# A helical minibinder against a Brassica PGG domain-containing protein

The starting design is a 92-residue minibinder that lays its third and fourth helices against a PGG domain-containing protein from Brassica. All structures and changes in binding described here are computed predictions, not laboratory observations.

Target sequence: MDPRLQQAAKSGSIDELYALIDENPYILENIDAVPFINTPLHVAAASVNIEFAMEMLNLKPSFARKLNTSGYSPLHLAVDKNHTDFVSWMLKYDHSLACLKGRNSSPSPHWMDQENDAKKRFQERVLFS

Starting binder: MRRILEVLREVLRRYRERGFSGPDERYARGKAELARLIKDVEEGREAFRVLFEVYREVKREGPSARYAAAAVRFAMARVVALMDLRRARREA

Computed backbone of the complex, before any changes:
């Protein structure tokens, strides 16, 4: 991913996002073509940049279901980092994202079990709130 | 292309004059018109450039124009999606 795009997602700069699209109109589509990649939506989830994430979903709704190289969707990453405001917002955007499965071939079963338990407890809390 | 630019300018002119208080039928019609008029990547890129110029002007008006700026960003996102679709058709 272009470092300028990554920095725009980290900082939440929507103006820089559109300046980069003006420079290369396929910058996001070229990312979308890669099966496992860290997208600007993943970066926004890690940085809790909700406004940037909203803009990214307006541009590329498919990024909500992309898995990065570690097998995390943006929602999984936000859950793992305990960014509850981002998780709540994203489930309002698309409730079905709670059912999206991550990669299941990890060799680290102990932390995977803890992550799965936290995700389930959070999903139940959001659904009954 | 000249007709596409005229549609874009008219839709955005009305939103700049009145402020944007939310989606309405004129904005939805403008989006549908863009999809009908933009036939290839080159037309989409020109439409994006016009919208980006308008966006920068609206942003200089400050926070009072924030809804107009959001409307322009939404239109730009729509044009990007159309360019992606047209690129795929051209490559086929």
């Amino acid at each position: 991913m272009d470092p300028r795009l990554q920095q725009a997602a980290k900082s939440g700069s929507i103006d820089e996002l559109y300046a980069l699209i003006d420079e290369n109109p396929y910058i996001l589509e070229n990312i979308d073509a890669v099966p496992f990649i860290n997208t600007p939506l993943h970066v926004a989830a890690a940085s809790v940049n909700i406004e940037f994430a909203m803009e990214m979903l307006n541009l590329k709704p498919s990024f909500a279901r992309k898995l990065n190289t570690s097998g995390y969707s943006p929602l999984h990453l936000a859950v793992d980092k305990n960014h509850t405001d981002f998780v709540s917002w994203m489930l309002k955007y698309d409730h079905s994202l709670a059912c999206l499965k991550g990669r299941n071939s990890s060799p680290s079963p102990h932390w995977m079990d803890q992550e799965n338990d936290a995700k389930k407890r959070f999903q139940e809390r959001v659904l009954f709130s | 292309m000249r007709r596409i630019l005229e549609v874009l300018r008219e839709v955005l002119r009305r939103y700049r004059e009145r402020g944007f208080s939310g989606p309405d039928e004129r904005y939805a019609r403008g989006k549908a018109e863009l999809a009908r008029l933009i036939k290839d990547v080159e037309e989409g890129r020109e439409a994006f450039r016009v919208l980006f110029e308008v966006y920068r002007e609206v942003k200089r008006e400050g926070p009072s124009a924030r809804y107009a700026a959001a409307a322009v960003r939404f239109a730009m996102a729509r044009v990007v999606a159309l360019m992606d679709l047209r690129r795929a058709r051209r490559e086929a």

On binder helix 3, Phe48 and Phe52 cover the target helix bearing Tyr18 and Asp22, while Tyr55 and Lys59 engage target Asp15. On helix 4, Arg73 meets target Tyr18 and Glu55, Ala77 and Val80 touch target Leu59, and Arg87 reaches target Tyr26 and Asn30.

Each round makes swaps in the parent, the best design so far. Swapped residues always belong to the binder.

## Round 1: Arg78Leu + Asp84Ala + Arg87Lys

These helix 4 swaps make the modelled interface deteriorate. Ala84 removes a negative charge beside target Glu29 but gives up a salt bridge to target Lys60. Lys87 keeps target Tyr26 and loses the hydrogen bond to Asn30, while position 78 has no stable contact either way. The binder shifts, and its Tyr27 gains a hydrogen bond to the backbone of target Asn58. No one swap can be blamed.

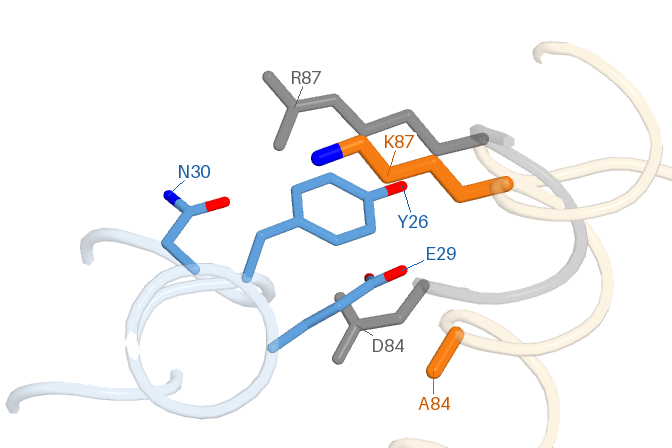
Asp84Ala and Arg87Lys near target Tyr26, Glu29 and Asn30, with the old binder overlaid on the new pose (old side chains gray, new ones orange, target residues blue). Throughout, dashed lines are the polar contacts of just the one model drawn; the discussion ignores those that don't recur across predictions.

## Round 2: Arg45Ile + Phe52Met + Asp84Met

The modelled interface deteriorates sharply, leaving no reliable placement for the binder. The parent's Arg45 rests on target Pro25, Phe52 covers target Tyr18, Ala19 and Asp22, and Asp84 pairs with target Lys60. Disturbing all three may be too much.

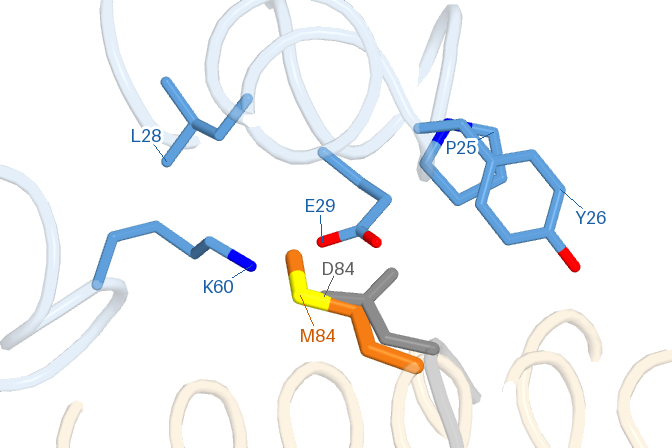
Asp84Met overlaid on the parent's pose, near target Glu29 and Lys60.

## Round 3: Arg73Phe

This helix 4 swap alone brings a large deterioration, and the model cannot settle on a pose. Arg73 packs against target Tyr18, makes a backbone hydrogen bond with it and forms a salt bridge with target Glu55. A rigid, uncharged ring probably cannot replace that mixture of polar and nonpolar contacts.

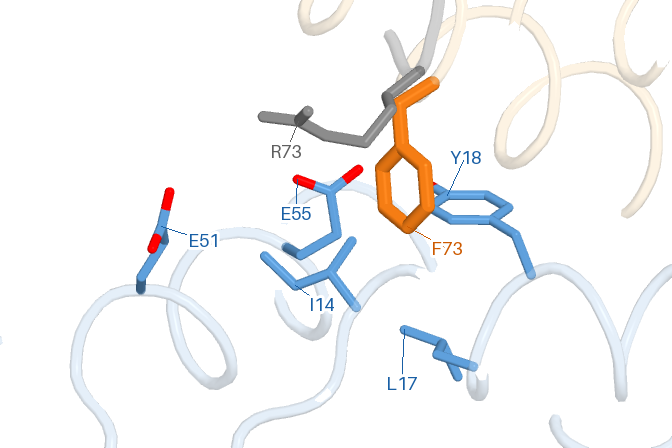
Arg73Phe overlaid on the parent's pose, near target Tyr18 and Glu55.

## Round 4: Phe52Leu + Asp84Ala + Arg87Lys

The modelled interface holds about level, so the parent stays. Leu52 touches only target Asp22, and the links to target Lys60 and Asn30 go as in round 1. In a shifted pose, binder Val41 leaves target Tyr26 and binder Arg49 gains a salt bridge to Asp22. Gains and losses may cancel.

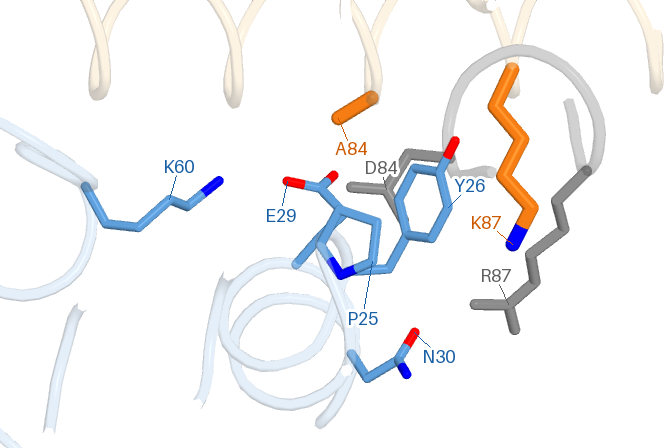
Asp84Ala and Arg87Lys beside target Tyr26, Glu29, Asn30 and Lys60.

## Round 5: Phe52Leu + Ala77Arg + Asp84Ala

Here the modelled interface improves, and this design becomes the parent. Where Ala77 touched only target Leu59, arginine also reaches Asn58 and forms a salt bridge with Glu55. Leu52 packs on target Tyr18 and Asp22, and Ala84 sits uncharged against target Glu29. As the binder shifts, its Arg49 pairs with Asp22, while its Val41 loses Tyr26 and its Tyr55 loses the hydrogen bond to Asp15.

Arg77 is a plausible contributor, but this design also differs from round 4 in keeping Arg87, so the credit cannot be assigned.

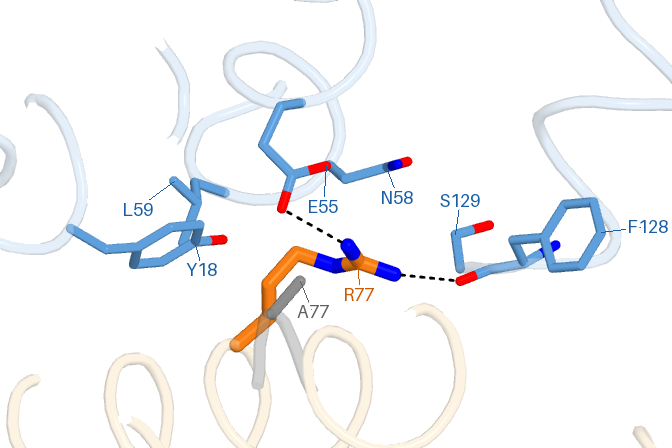
Ala77Arg near target Glu55, Asn58 and Leu59, with the old binder overlaid on the new pose.

## Round 6: Glu43Asp

Shortening this loop side chain improves the modelled interface greatly, and Asp43 is carried forward. Neither residue has a steady target contact. Elsewhere, binder Tyr55 regains its hydrogen bond to target Asp15 and Met83 picks up target Tyr26, while Arg45 loses a hydrogen bond to the backbone of target Glu23 and Leu52 leaves Tyr18. The loop may influence how the helices sit, but the contacts do not explain so large a gain.

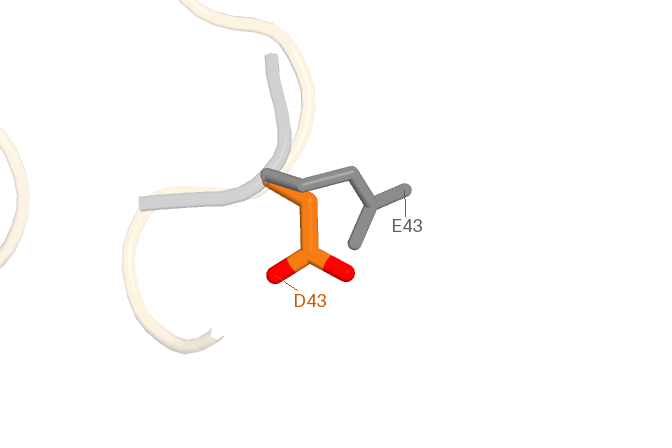
Glu43Asp, with no target residue near enough to draw.

## Round 7: Phe48Leu

The result is a steep deterioration of the modelled interface. From helix 3, Phe48 spans target Tyr18, Ile21 and Asp22, whereas leucine reaches only Asp22. Neighbouring contacts rearrange, with binder Tyr55 losing its bond to target Asp15 and Arg73 its packing on Tyr18. The broad ring seems to seat this whole region.

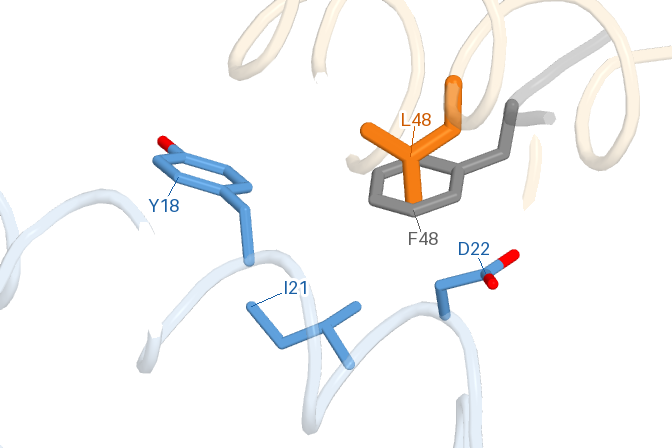
Phe48Leu against target Tyr18, Ile21 and Asp22.

## Round 8: Ala84Val

Little changes in the quality of the modelled interface, and Ala84 stays. Valine keeps target Glu29 and adds Tyr26, but binder Val80 comes off target Leu59. The extra bulk apparently fits without paying off.

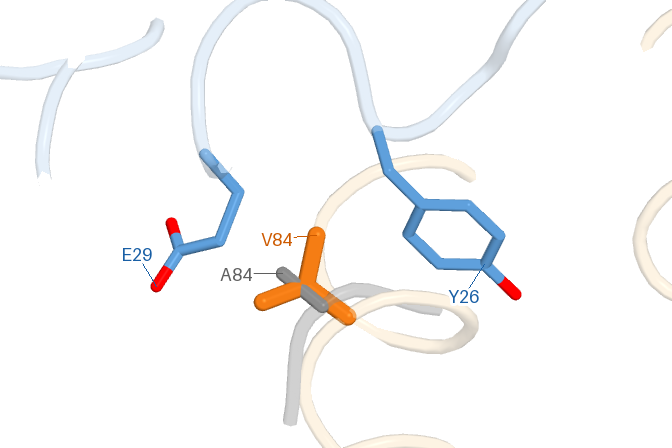
Ala84Val beside target Tyr26 and Glu29.

## Round 9: Phe48Tyr + Tyr67Leu + Arg73Met

Together these make the modelled interface far poorer, with no trustworthy pose. Tyr48 adds a hydroxyl to the ring that covered target Ile21, Leu67 replaces a ring lying on target Phe128, and Met73 lacks the charge to pair with target Glu55. Their separate effects are unresolved.

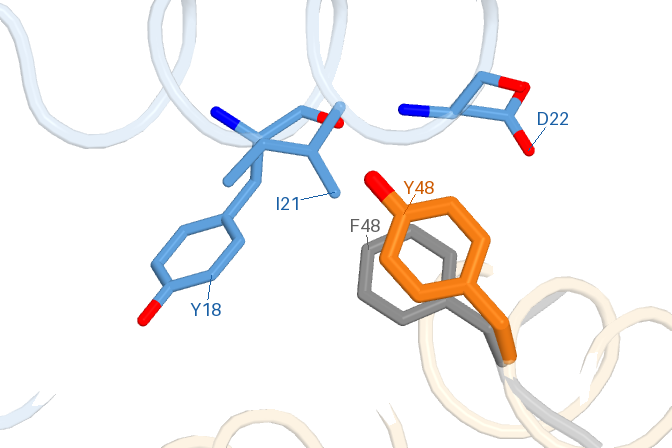
Phe48Tyr overlaid on the parent's pose, near target Tyr18, Ile21 and Asp22.

## Round 10: Lys39Glu + Tyr55Phe + Val80Leu

A marked deterioration of the modelled interface follows. Lacking a hydroxyl, Phe55 cannot hydrogen-bond to target Asp15 and packs on Tyr18 instead. Leu80 moves from target Leu59 to Ile21 and Pro25, and position 39 on helix 2 stays out of steady contact. Binder Phe48 and Arg73 both lose Tyr18, and Lys59 loses its salt bridge to Asp15, suggesting that the new packing displaces more useful contacts.

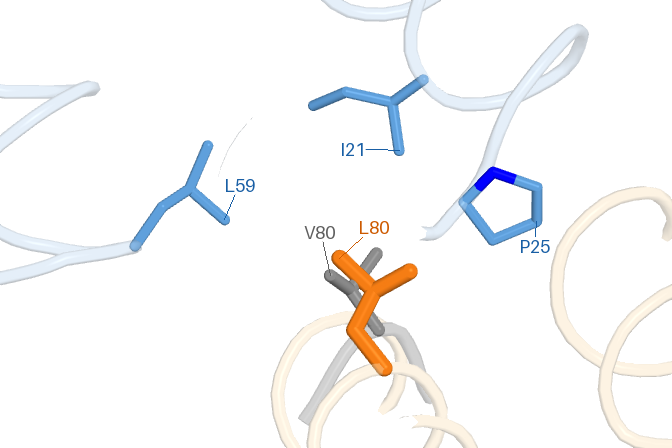
Tyr55Phe's companion swap Val80Leu, among target Ile21, Pro25 and Leu59.

## Round 11: Tyr67Leu

The modelled interface is essentially unchanged, and Tyr67 stays. Leucine loses the helix 4 contact with target Phe128, which therefore looks dispensable. This points to the other swaps as the likelier trouble in round 9.

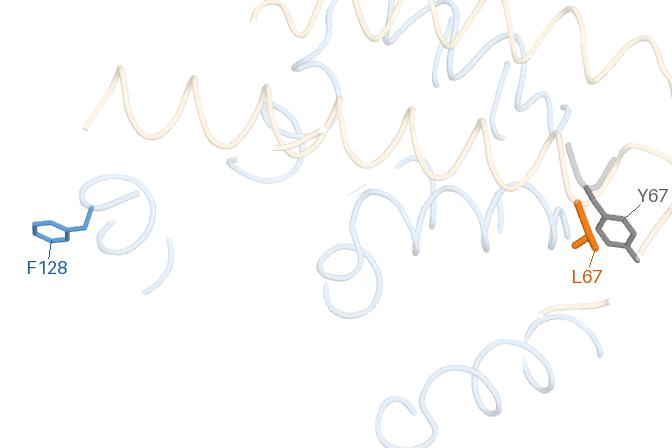
Tyr67Leu near target Phe128.

## Round 12: Gly22Glu

This loop swap leaves the modelled interface much as it was and is not kept. Neither glycine nor glutamate holds a target contact, so the added charge presumably has little to act on.

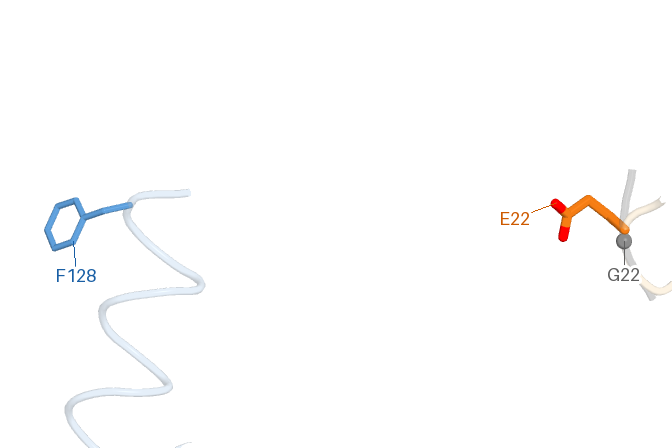
Gly22Glu with target Phe128 nearby.

## Round 13: Pro23Trp + Arg49Asn + Arg87Trp

The modelled interface deteriorates badly, and the binder's position becomes uncertain. Loop residue Pro23 only grazed target Leu127, but Arg49 had a salt bridge to target Asp22 and Arg87 a hydrogen bond to target Asn30. Either the lost arginines or the bulky tryptophans could be responsible.

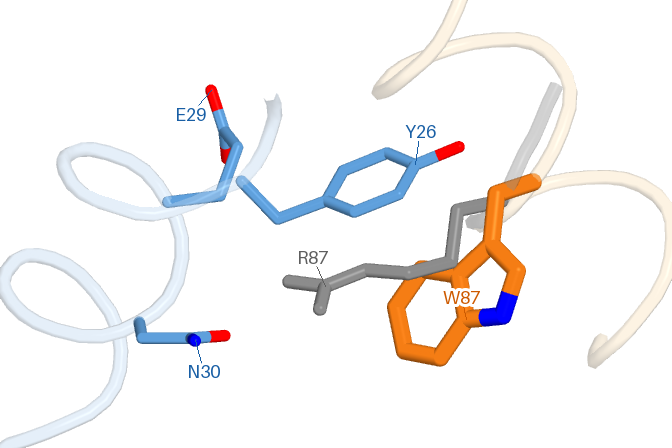
Arg87Trp overlaid on the parent's pose, near target Tyr26, Glu29 and Asn30.

## Round 14: Arg73Val

With valine here, the modelled interface is much worse. The short side chain scarcely reaches target Tyr18 or Glu55 and cannot form arginine's salt bridge. Binder Tyr55 and Lys59 also lose their bonds to target Asp15, and Val80 leaves target Leu59. Taken with round 3, this suggests a need for both reach and positive charge.

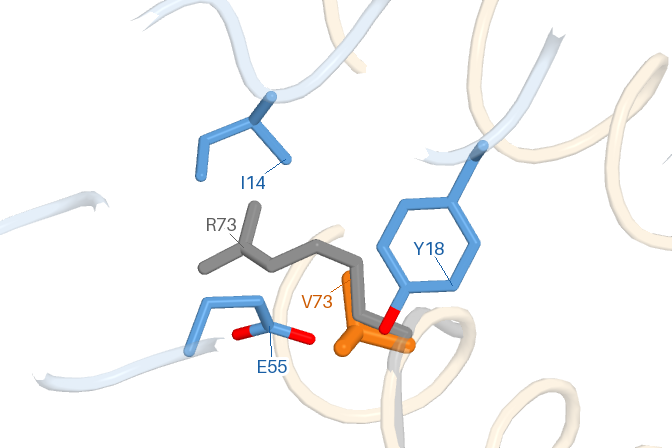
Arg73Val near target Ile14, Tyr18 and Glu55.

## Round 15: Arg45Asn + Phe48Lys + Met76Ile

These swaps cause a severe deterioration, and no convincing pose emerges. They alter the residue on target Pro25, put a charge where Phe48 met target Ile21, and replace the flexible Met76 on target Tyr18 with a branched side chain. Round 7 makes losing Phe48 a likely cause, though it is not isolated here.

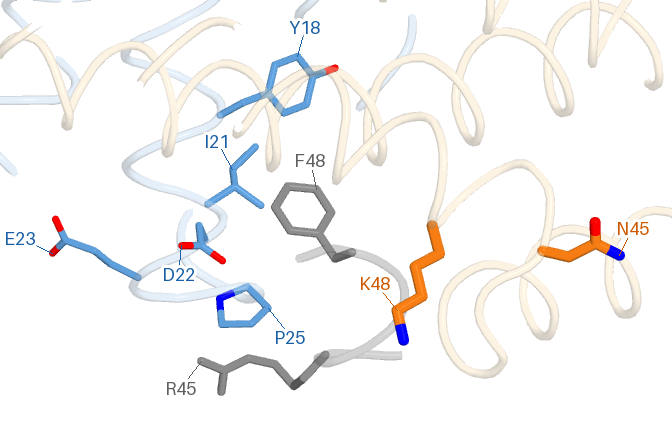
Phe48Lys and Arg45Asn overlaid on the parent's pose, near target Tyr18, Ile21, Asp22 and Pro25.

## Round 16: Arg87Ser

The modelled interface deteriorates with this swap. Serine still touches target Tyr26 but loses the hydrogen bond to Asn30, probably for lack of reach, and binder Met83 slips off Tyr26.

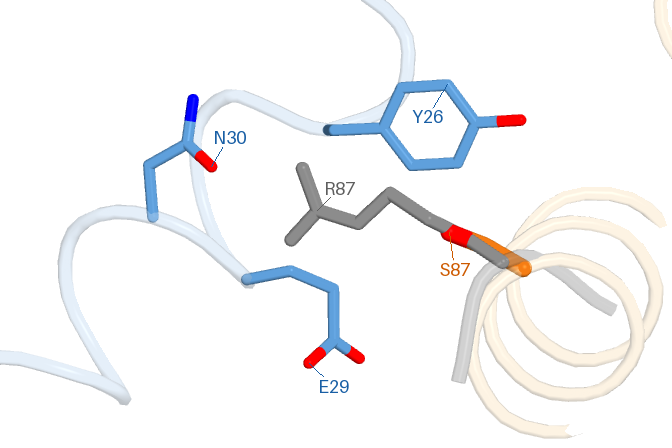
Arg87Ser beside target Tyr26, Glu29 and Asn30.

## Round 17: Phe48Val

Valine costs the modelled interface heavily. Like leucine, it keeps target Asp22 and loses Tyr18 and Ile21. Binder Arg56 gains a salt bridge to target Asp15, but Arg49 and Tyr55 lose their bonds to Asp22 and Asp15. Hydrophobic character alone seems insufficient at position 48.

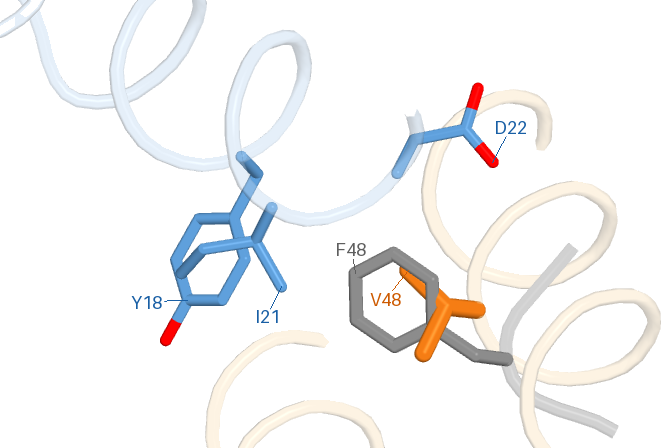
Phe48Val against target Tyr18, Ile21 and Asp22.

## Round 18: Arg77Lys

Although the charge is preserved, the modelled interface deteriorates greatly. Lysine keeps the salt bridge to target Glu55 and the packing on Asn58 and Leu59, and binder Leu52 even gains target Tyr18. The contacts do not explain the drop, though arginine's broad, flat guanidinium group may fit better.

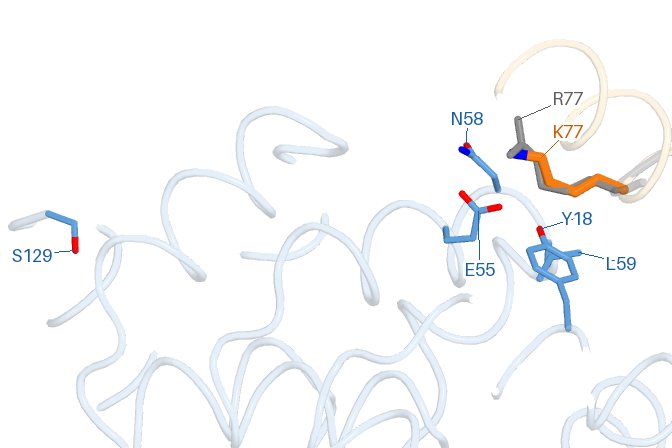
Arg77Lys beside target Glu55, Asn58 and Leu59.

## Round 19: Lys31Ser + Arg45Leu + Met76Phe

The modelled interface suffers a large deterioration, with no dependable pose. In the parent, Lys31 on helix 2 hydrogen-bonds to the backbone of target Ser129, Arg45 lies on target Pro25 and Met76 on target Tyr18. Shortening the first two and stiffening the third could each contribute.

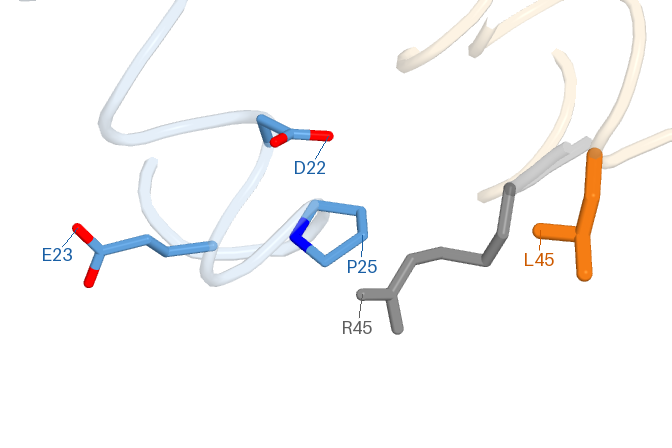
Arg45Leu overlaid on the parent's pose, near target Asp22, Glu23 and Pro25.

## The resulting design

The best design is that of round 6, carrying Glu43Asp + Phe52Leu + Ala77Arg + Asp84Ala. Its interface is confidently modelled and predicted to be far better than the starting one.

Final binder: MRRILEVLREVLRRYRERGFSGPDERYARGKAELARLIKDVEDGREAFRVLLEVYREVKREGPSARYAAAAVRFAMRRVVALMALRRARREA

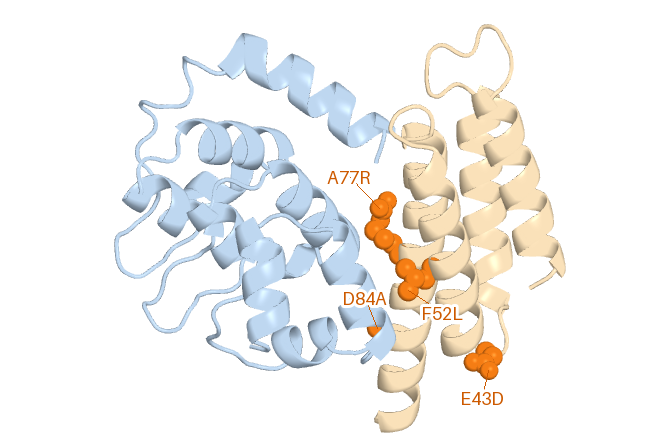
The whole final complex, with the target pale blue, the binder pale orange and side chains that differ from the start as orange spheres.

## What this target wants

The predictions favor phenylalanine at binder position 48, across target Tyr18, Ile21 and Asp22, and arginines at 73 and 77, both paired with target Glu55. They also favor Arg87 reaching target Asn30, and Asp43 in the loop, for reasons that remain unclear.

Less firmly, since these were changed only in combination, they favor keeping Tyr55 on target Asp15, Arg49 on Asp22, Arg45 on Pro25, Met76 on Tyr18 and Val80 on Leu59. Alanine or valine serves at 84 beside target Glu29, and positions 22 and 67 tolerate the swaps tried.

The predictions argue against smaller aliphatic residues at 48, uncharged ones at 73, serine at 87 and even lysine at 77.